# Designing a minibinder against D-alanyl-D-alanine dipeptidase

Target, D-alanyl-D-alanine dipeptidase from Actinomycetes: MTEIILMSDPRVAAIELRECGEPLVDARADGPALLVDDRRAAADPRFAHLRAGVLERLLDAASRLPDGVRLALVEGYRPPELQRRSFDTYRERLRAEGRHRSEEELHEATSRYVAPPTVAPHPSGAAADLTLIGVDGQDLDMGTAVGATPEESDDACCTAALSITPRARENRRLMGDVLRAAGMVNYPTAWWHWSYGDQYWALATGAPYALYGPREP

Starting binder: SEEEERESQRAYLLFLIKKAKALIRRAEEDGVGDDEELEDAIEVLKDAIEEYEDLLENDGDLEELEEGQRKLYKIKRKFKHILEKLERELAEQ

Modelled complex:
């Protein structure tokens, strides 16, 4: 791709969905190599659930990390209602603070950080917000916290940003290398967000259709 | 691979250019436009945009793209700071 494609791009929504039926599974039950950070547990008890094929890929990615570095899941499944509320909340924050000229510009800007509910991969169990954990049990320096907004971070949340320390850049590269090797794709405006099998993944990889659609609680 | 990184940096530089253009539109439309510091900053940002659009058209290598990102980011950040200061002053009137 020669430019960043956002979740709001009509080409994402145009990708055909052929739901494969893989179950949501709890990463906490079956993933000794994948750490689960419970900071999002209060939002929904299924925050650590993923499509089985996604979990398998995260375990593969985790196995490729060097000794002393662990992959950690911060958030997987997000119910469609929670996704919608998150999108609406951020959109209204941008409306109140921003200088966006139209509803279309506002939608695009919102989509840089929170995917529109119609295509968002967290409700499908296809997306994982991820970070790296070191030997001391602390987050590695990734340049920003997981979930930092473009406004809070002055766009340092974008995966390719060079406004972060060299160590953070190396850590983002390390995580990205193992996740790409496992078949995952990054959402370029959010270094922590990786997915497989959703519409964004299909567009980014050239796959003919998406495998995973939204799941209701 | 280095080519994958080059493509990623290319895409991100274009993204920064689009954001920089949006900041210029915001400045020109918000009625803050008689400030000499802002006018100078607009010229600097427009010159940077042109330079890095040319870099993208000329298929710049990874080192050139990374340097372009660093420079454009700094220019854009300074521009945004000036603009937000003036917008705040206007809102207080």
């Amino acid at each position: 791709m020669t430019e960043i494609i956002l979740m709001s791009d009509p080409r994402v929504a145009a990708i055909e969905l052929r739901e494969c039926g893989e179950p949501l599974v709890d990463a906490r039950a079956d993933g000794p190599a994948l750490l689960v950070d419970d900071r999002r547990a209060a939002a929904d008890p299924r925050f650590a659930h993923l499509r089985a094929g996604v979990l398998e890929r995260l375990l593969d990615a985790a196995s490729r990390l060097p000794d002393g570095v662990r992959l950690a899941l911060v958030e997987g499944y997000r119910p469609p209602e929670l996704q919608r509320r998150s999108f609406d909340t951020y959109r209204e924050r941008l409306r109140a603070e921003g200088r966006h000229r139209s509803e279309e510009e506002l939608h695009e800007a919102t989509s840089r950080y929170v995917a529109p509910p119609t295509v968002a991969p967290h409700p499908s169990g296809a997306a994982a917000d991820l970070t790296l954990i070191g030997v001391d049990g602390q987050d590695l320096d990734m340049g920003t916290a997981v979930g930092a907004t473009p406004e809070e971070s002055d766009d340092a949340c974008c995966t390719a940003a060079l406004s972060i320390t060299p160590r953070a850049r190396e850590n983002r590269r390390l995580m990205g290398d193992v996740l790409r090797a496992a078949g995952m794709v990054n959402y370029p405006t959010a270094w922590w967000h990786w997915s497989y099998g959703d519409q964004y993944w299909a567009l980014a990889t050239g796959a003919p259709y998406a495998l995973y659609g939204p799941r209701e609680p | 691979s280095e080519e994958e990184e080059r493509e990623s940096q290319r895409a991100y530089l274009l993204f920064l250019i689009k954001k920089a253009k949006a900041l210029i539109r915001r400045a020109e439309e918000d009625g803050v436009g008689d400030d000499e510091e802002l006018e100078d900053a607009i010229e600097v940002l427009k010159d940077a945009i042109e330079e890095y659009e040319d870099l993208l058209e000329n298929d710049g290598d990874l080192e050139e793209l990374e340097e372009g990102q660093r420079k454009l980011y700094k220019i854009k950040r300074k521009f945004k700071h000036i603009l937000e200061k003036l917008e705040r002053e206007l809102a207080e009137q």

All structures and binding outcomes here are computed predictions, and none comes from an assay.

## The target's A160 loop and D154

Problem: In step 1, how does Q9R fare, given that Q9 in the binder's first helix hydrogen-bonds to the backbone of target A160?

Solution: Predicted affinity falls sharply. R9 keeps the bond and adds contact with target A160 and L162, but binder Y12 loses target A161 and binder F15 loses target R112. The longer side chain may unsettle the helix.

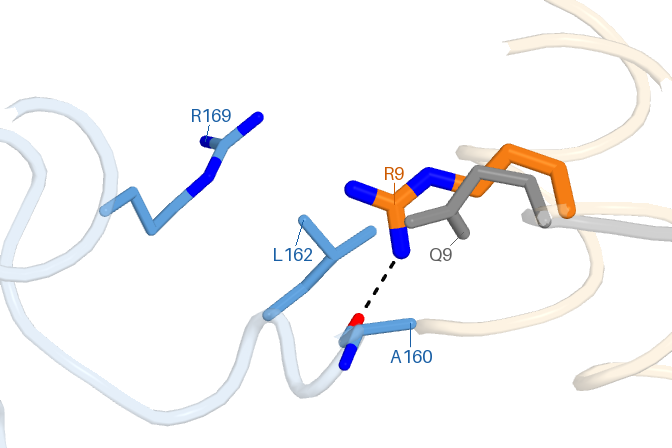
Q9R beside target A160, L162 and R169, with the old side chain gray, the new one orange and target residues blue. Throughout, dashed lines are the polar contacts of just the one model drawn; some don't hold up in repeat predictions, and the text doesn't count them.

Problem: Binder K80 in the third helix grazes target D154, while D61 and L90 make no lasting contact. What follows from D61S+K80R+L90K in step 2?

Solution: The substitutions are predicted to be tolerated, without gain, and are not kept. R80 forms a salt bridge with target D154, while S61 and K90 stay uninvolved. Binder E84 replaces E87 in pairing with target R99.

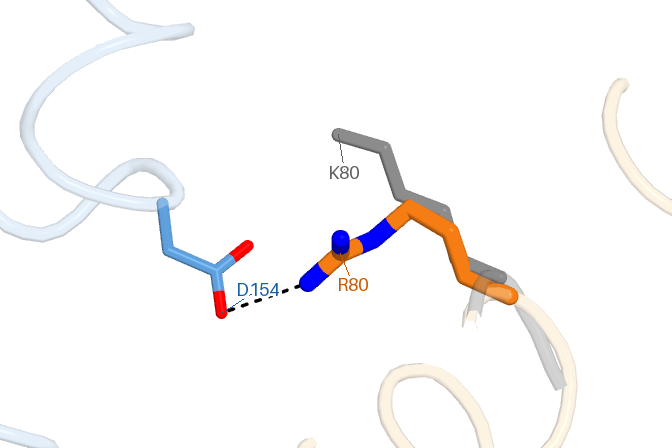
K80R beside target D154.

Problem: Binder Q9 bonds to target A160, Q69 bonds to the backbone of target A160 and L162, and E87 pairs with target R99. What does Q9E+Q69V+E87Y do in step 3?

Solution: The variant is a far poorer predicted binder, and it cannot be placed reliably on the target. Losing polar anchors is a plausible cause, but no single substitution can be blamed.

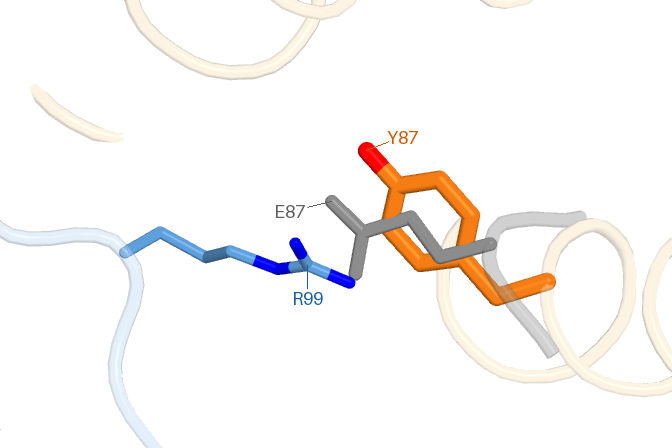
E87Y beside target R99, with the variant laid onto the earlier design's pose.

## Target R99, L162 and R173

Problem: Binder R26, in the first helix, lies against target R99. How does R26L compare in step 4?

Solution: It is predicted to improve binding and becomes the template, the design on which further substitutions are made. L26 still touches R99, probably preserving nonpolar contact while removing repulsion between positive charges.

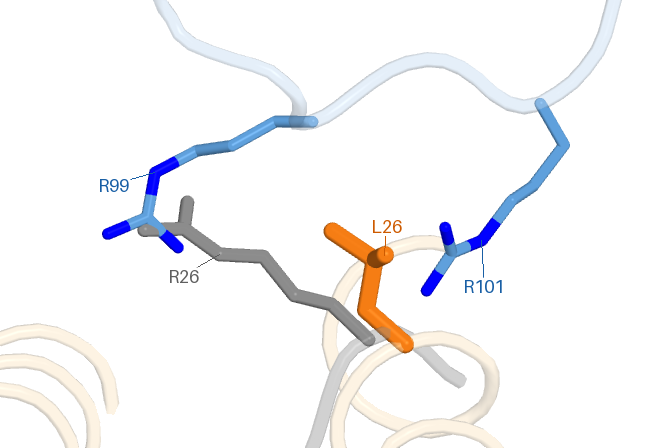
R26L beside target R99 and R101.

Problem: Binder Q69, in the third helix, rests against target A161 and L162 and bonds to that loop's backbone. What happens with Q69N in step 5?

Solution: Predicted affinity falls, so Q69 stays. N69 only brushes L162 and makes no backbone bonds. Asparagine has the same amide but is one carbon shorter, which likely leaves it out of reach.

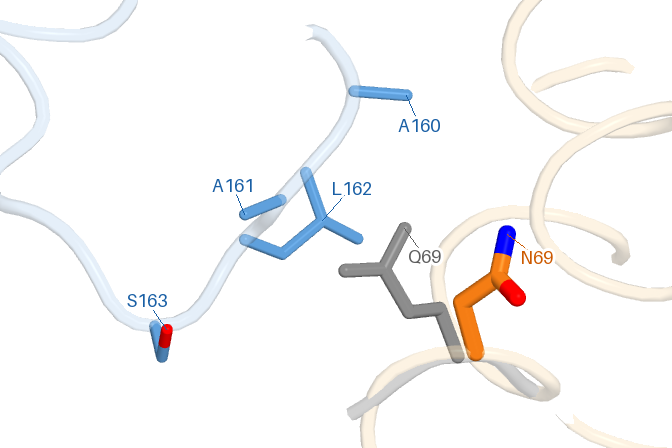
Q69N beside target A160, A161, L162 and S163.

Problem: Step 6 tries E66Q, where the binder's glutamate leans on target L162. What is the effect?

Solution: Predicted binding is essentially unchanged, and the template stays. Q66 makes the same contact, suggesting that shape matters more than charge here.

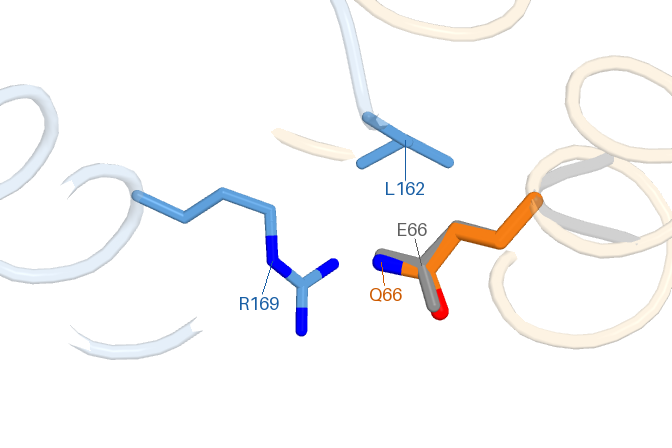
E66Q beside target L162 and R169.

Problem: Binder E5, early in the first helix, forms a salt bridge with target R173. How does E5D fare in step 7?

Solution: It is predicted to be tolerated but brings no benefit, so E5 remains. D5 retains the bridge, perhaps because the flexible arginine can meet a shorter acid.

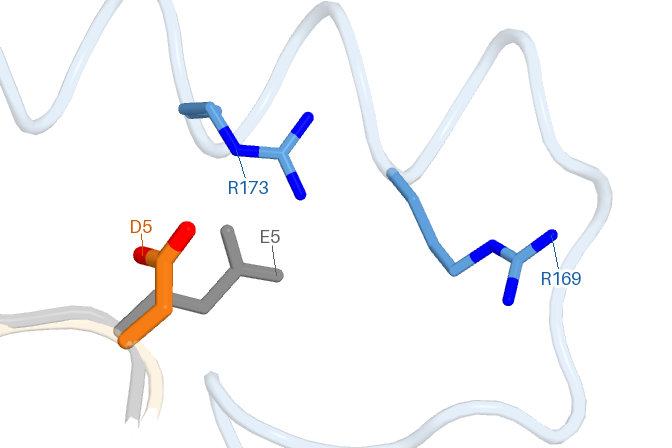
E5D beside target R169 and R173.

## Along the binder's first helix

Problem: The ring of binder Y12 covers target C158, A160 and A161. What does Y12A do in step 8?

Solution: It is expected to reduce affinity greatly and is dropped. A12 reaches only A160, the binder shifts, and binder F15 loses target I4. New contacts near the helix's start apparently cannot replace the surface that the ring buried.

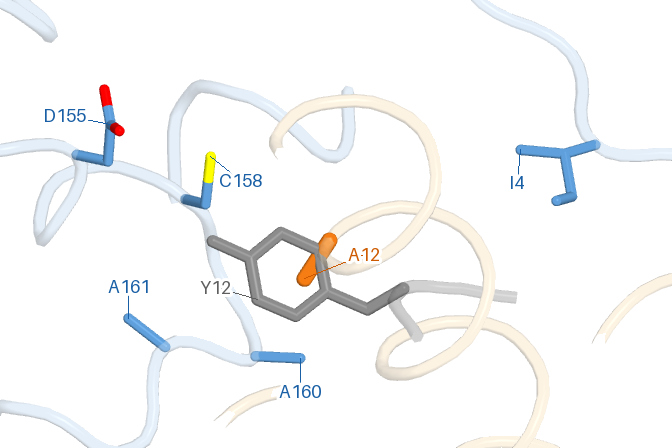
Y12A beside target I4, D155, C158, A160 and A161.

Problem: Binder E29 forms a salt bridge with target R101. What comes of E29Y in step 9?

Solution: The variant is a poorer predicted binder, so E29 stays. Y29 lies against R101, but an aromatic contact seems to be worth less here than the charge pair.

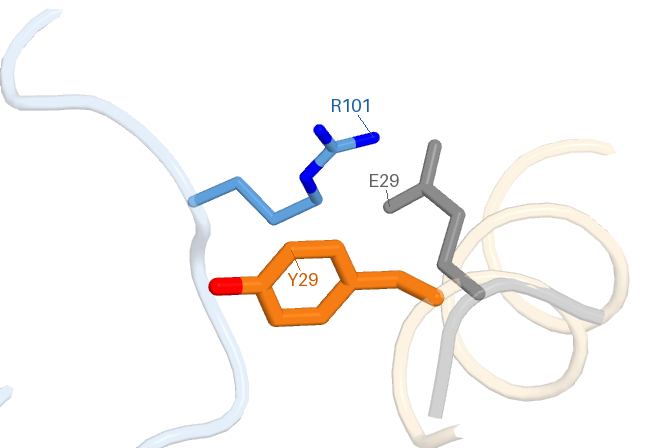
E29Y beside target R101.

Problem: Binder K19 pairs with target D155 and also touches the positively charged target R112. How does K19M compare in step 10?

Solution: Predicted affinity rises, and this variant becomes the template. M19 keeps the contact with R112 but gives up the salt bridge. Relief from like-charge repulsion probably outweighs that loss, with methionine offering a neutral chain of similar length.

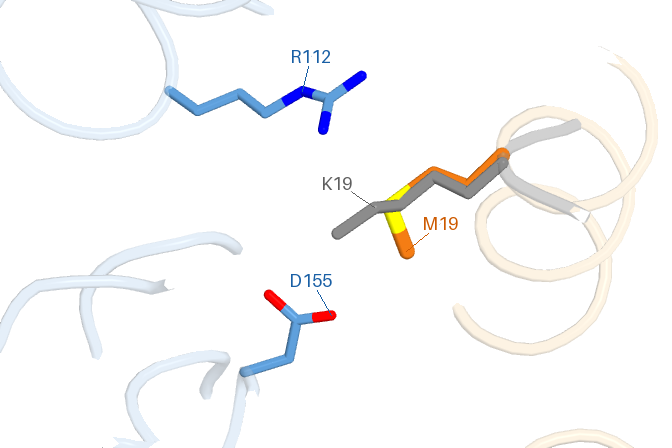
K19M beside target R112 and D155.

## Target D154, I4 and their surroundings

Problem: Binder Q9 bonds to target A160, L26 now only skims target R99 and R101, and Y73 hydrogen-bonds to target D154 while touching S163. What follows from Q9V+L26D+Y73S in step 11?

Solution: The set is predicted to be highly damaging and is discarded. V9 loses the backbone bond, S73 has no lasting contact, and D26 forms no salt bridge with either arginine. The lost hydrogen bonds are likely culprits, though the effects cannot be separated.

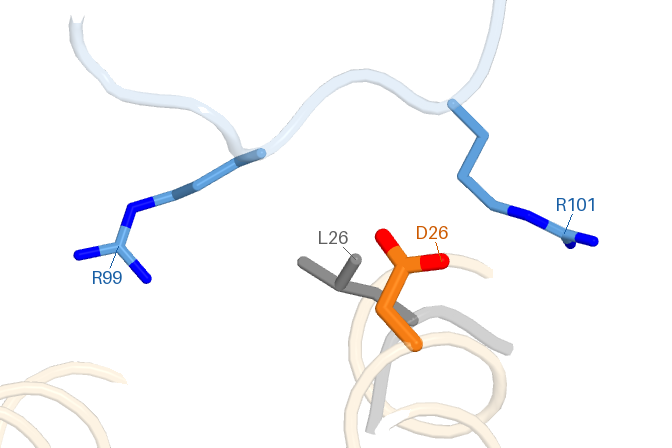
L26D beside target R99 and R101.

Problem: In the template, binder Y12 touches target I4, C158, A160 and A161. What does Y12W do in step 12?

Solution: It is predicted to impair binding, so Y12 stays. W12 touches the same residues, while binder K18 switches its salt bridge from target E3 to E108. The contacts do not clearly explain the decline, although the larger ring may fit less well.

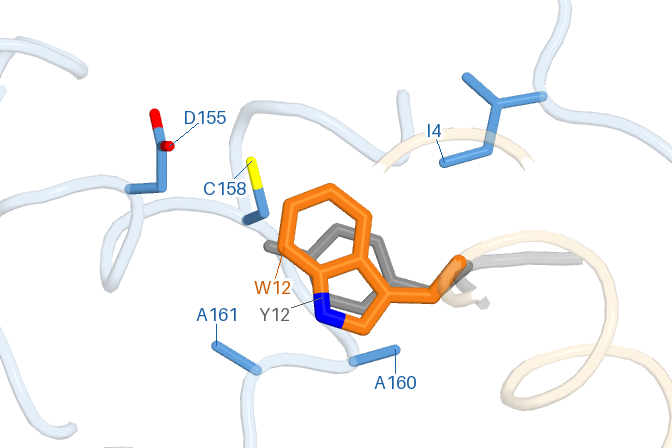
Y12W beside target I4, D155, C158, A160 and A161.

Problem: Binder F15, in the first helix, nestles among target I4, L6, R112 and T189. How does F15V fare in step 13?

Solution: Predicted affinity falls steeply, and F15 is retained. No dependable binding arrangement emerges for the variant. Valine is probably too small to fill the space that phenylalanine occupies.

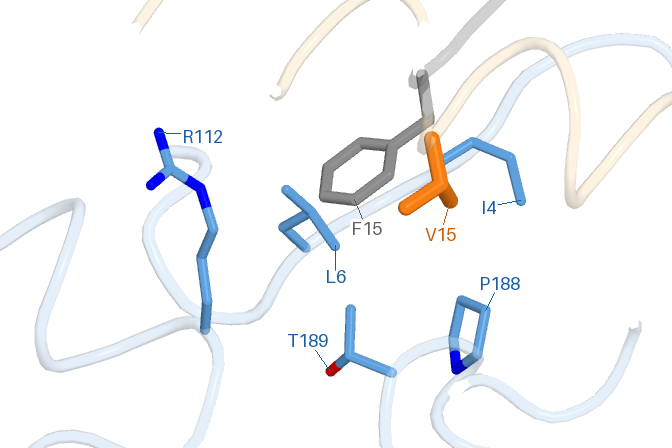
F15V beside target I4, L6, R112, P188 and T189.

## The edges of the interface

Problem: Binder E4 pairs with target R180 but sits near the acidic target D177, R25 has no lasting contact, and D30 grazes target R101. What comes of E4F+R25A+D30K in step 14?

Solution: The combination is expected to enhance affinity and becomes the template. F4 rests against target R180, A25 touches R101, and K30 hydrogen-bonds to the backbone of target G98. Binder K80 also gains a salt bridge with target D154. Both the new contacts and the removal of repulsion near D177 may help, but no substitution can be credited alone.

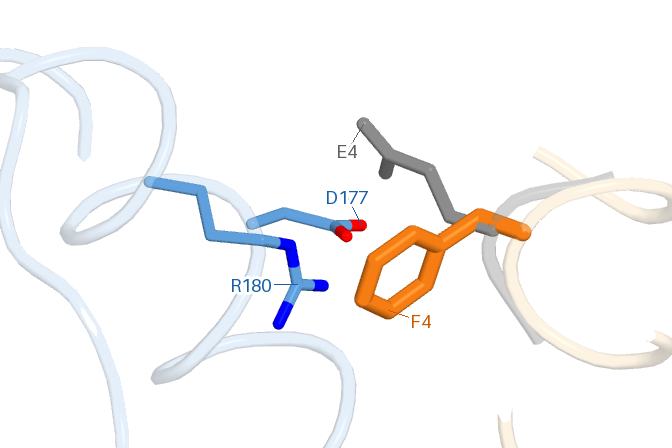
E4F beside target D177 and R180.

Problem: Binder E5 pairs with target R173, L26 touches target R99, and E87 pairs with that same arginine. What does E5M+L26I+E87D do in step 15?

Solution: The variant is a much poorer predicted binder and is not kept. M5 hardly reaches R173, I26 contacts target R101 instead of R99, and D87 keeps its bridge. Binder A25 loses R101, and E84 loses its bridge to R99. The missing charge pairs may explain the fall, but individual contributions are unresolved.

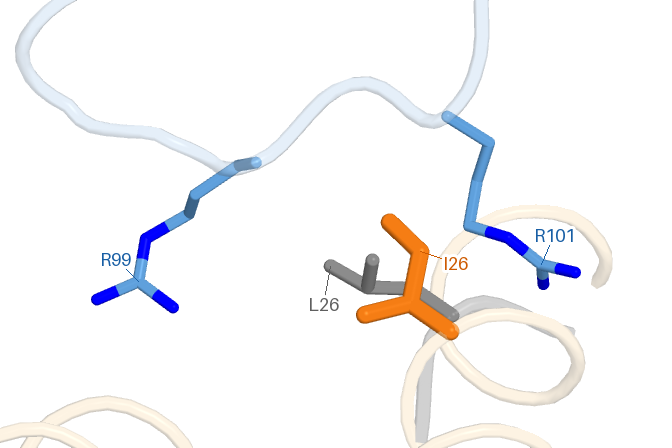
L26I beside target R99 and R101.

## What this target wants from a binder

The best design overall is the template from step 14. It carries E4F+K19M+R25A+L26+D30K, with L26 coming from R26L, and is a far better predicted binder than the starting design.

Final binder: SEEFERESQRAYLLFLIKMAKALIALAEEKGVGDDEELEDAIEVLKDAIEEYEDLLENDGDLEELEEGQRKLYKIKRKFKHILEKLERELAEQ

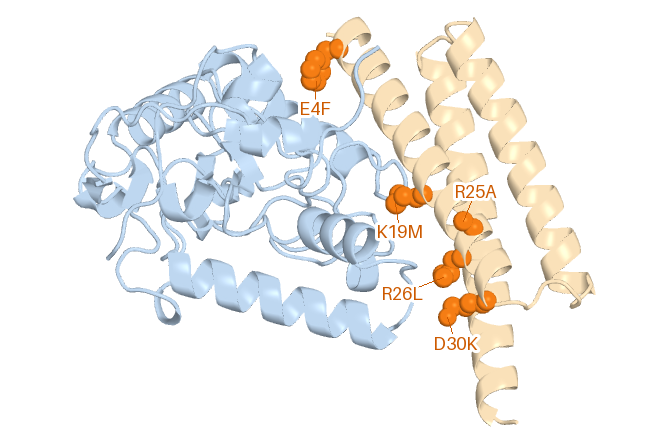
The whole final complex, with the target pale blue, the binder pale orange and side chains that differ from the start as orange spheres.

The predictions favor an aromatic core on the binder's first helix: F15 against target I4, L6, R112 and T189, and Y12 against target I4, C158 and A160. Shrinking either is predicted to be very costly, and tryptophan at position 12 also lowers predicted affinity.

They favor glutamine at binder positions 9 and 69 to reach the backbone of the target's A160 loop, with arginine at 9 and asparagine at 69 best avoided. Binder Y73, K76, R77 and K80 complement target D154 and D155 in the model, though none is tested alone.

Near target R112 and R99, the predictions prefer neutral, nonpolar M19 and L26 to the original positive residues. They favor keeping glutamate at binder position 29 beside target R101, and accept either acid at position 5 and either glutamate or glutamine at 66. F4, A25 and K30 are supported only as a group. Overall, the predictions favor preserving the rings and backbone hydrogen bonds while keeping positive side chains from crowding target R99 and R112.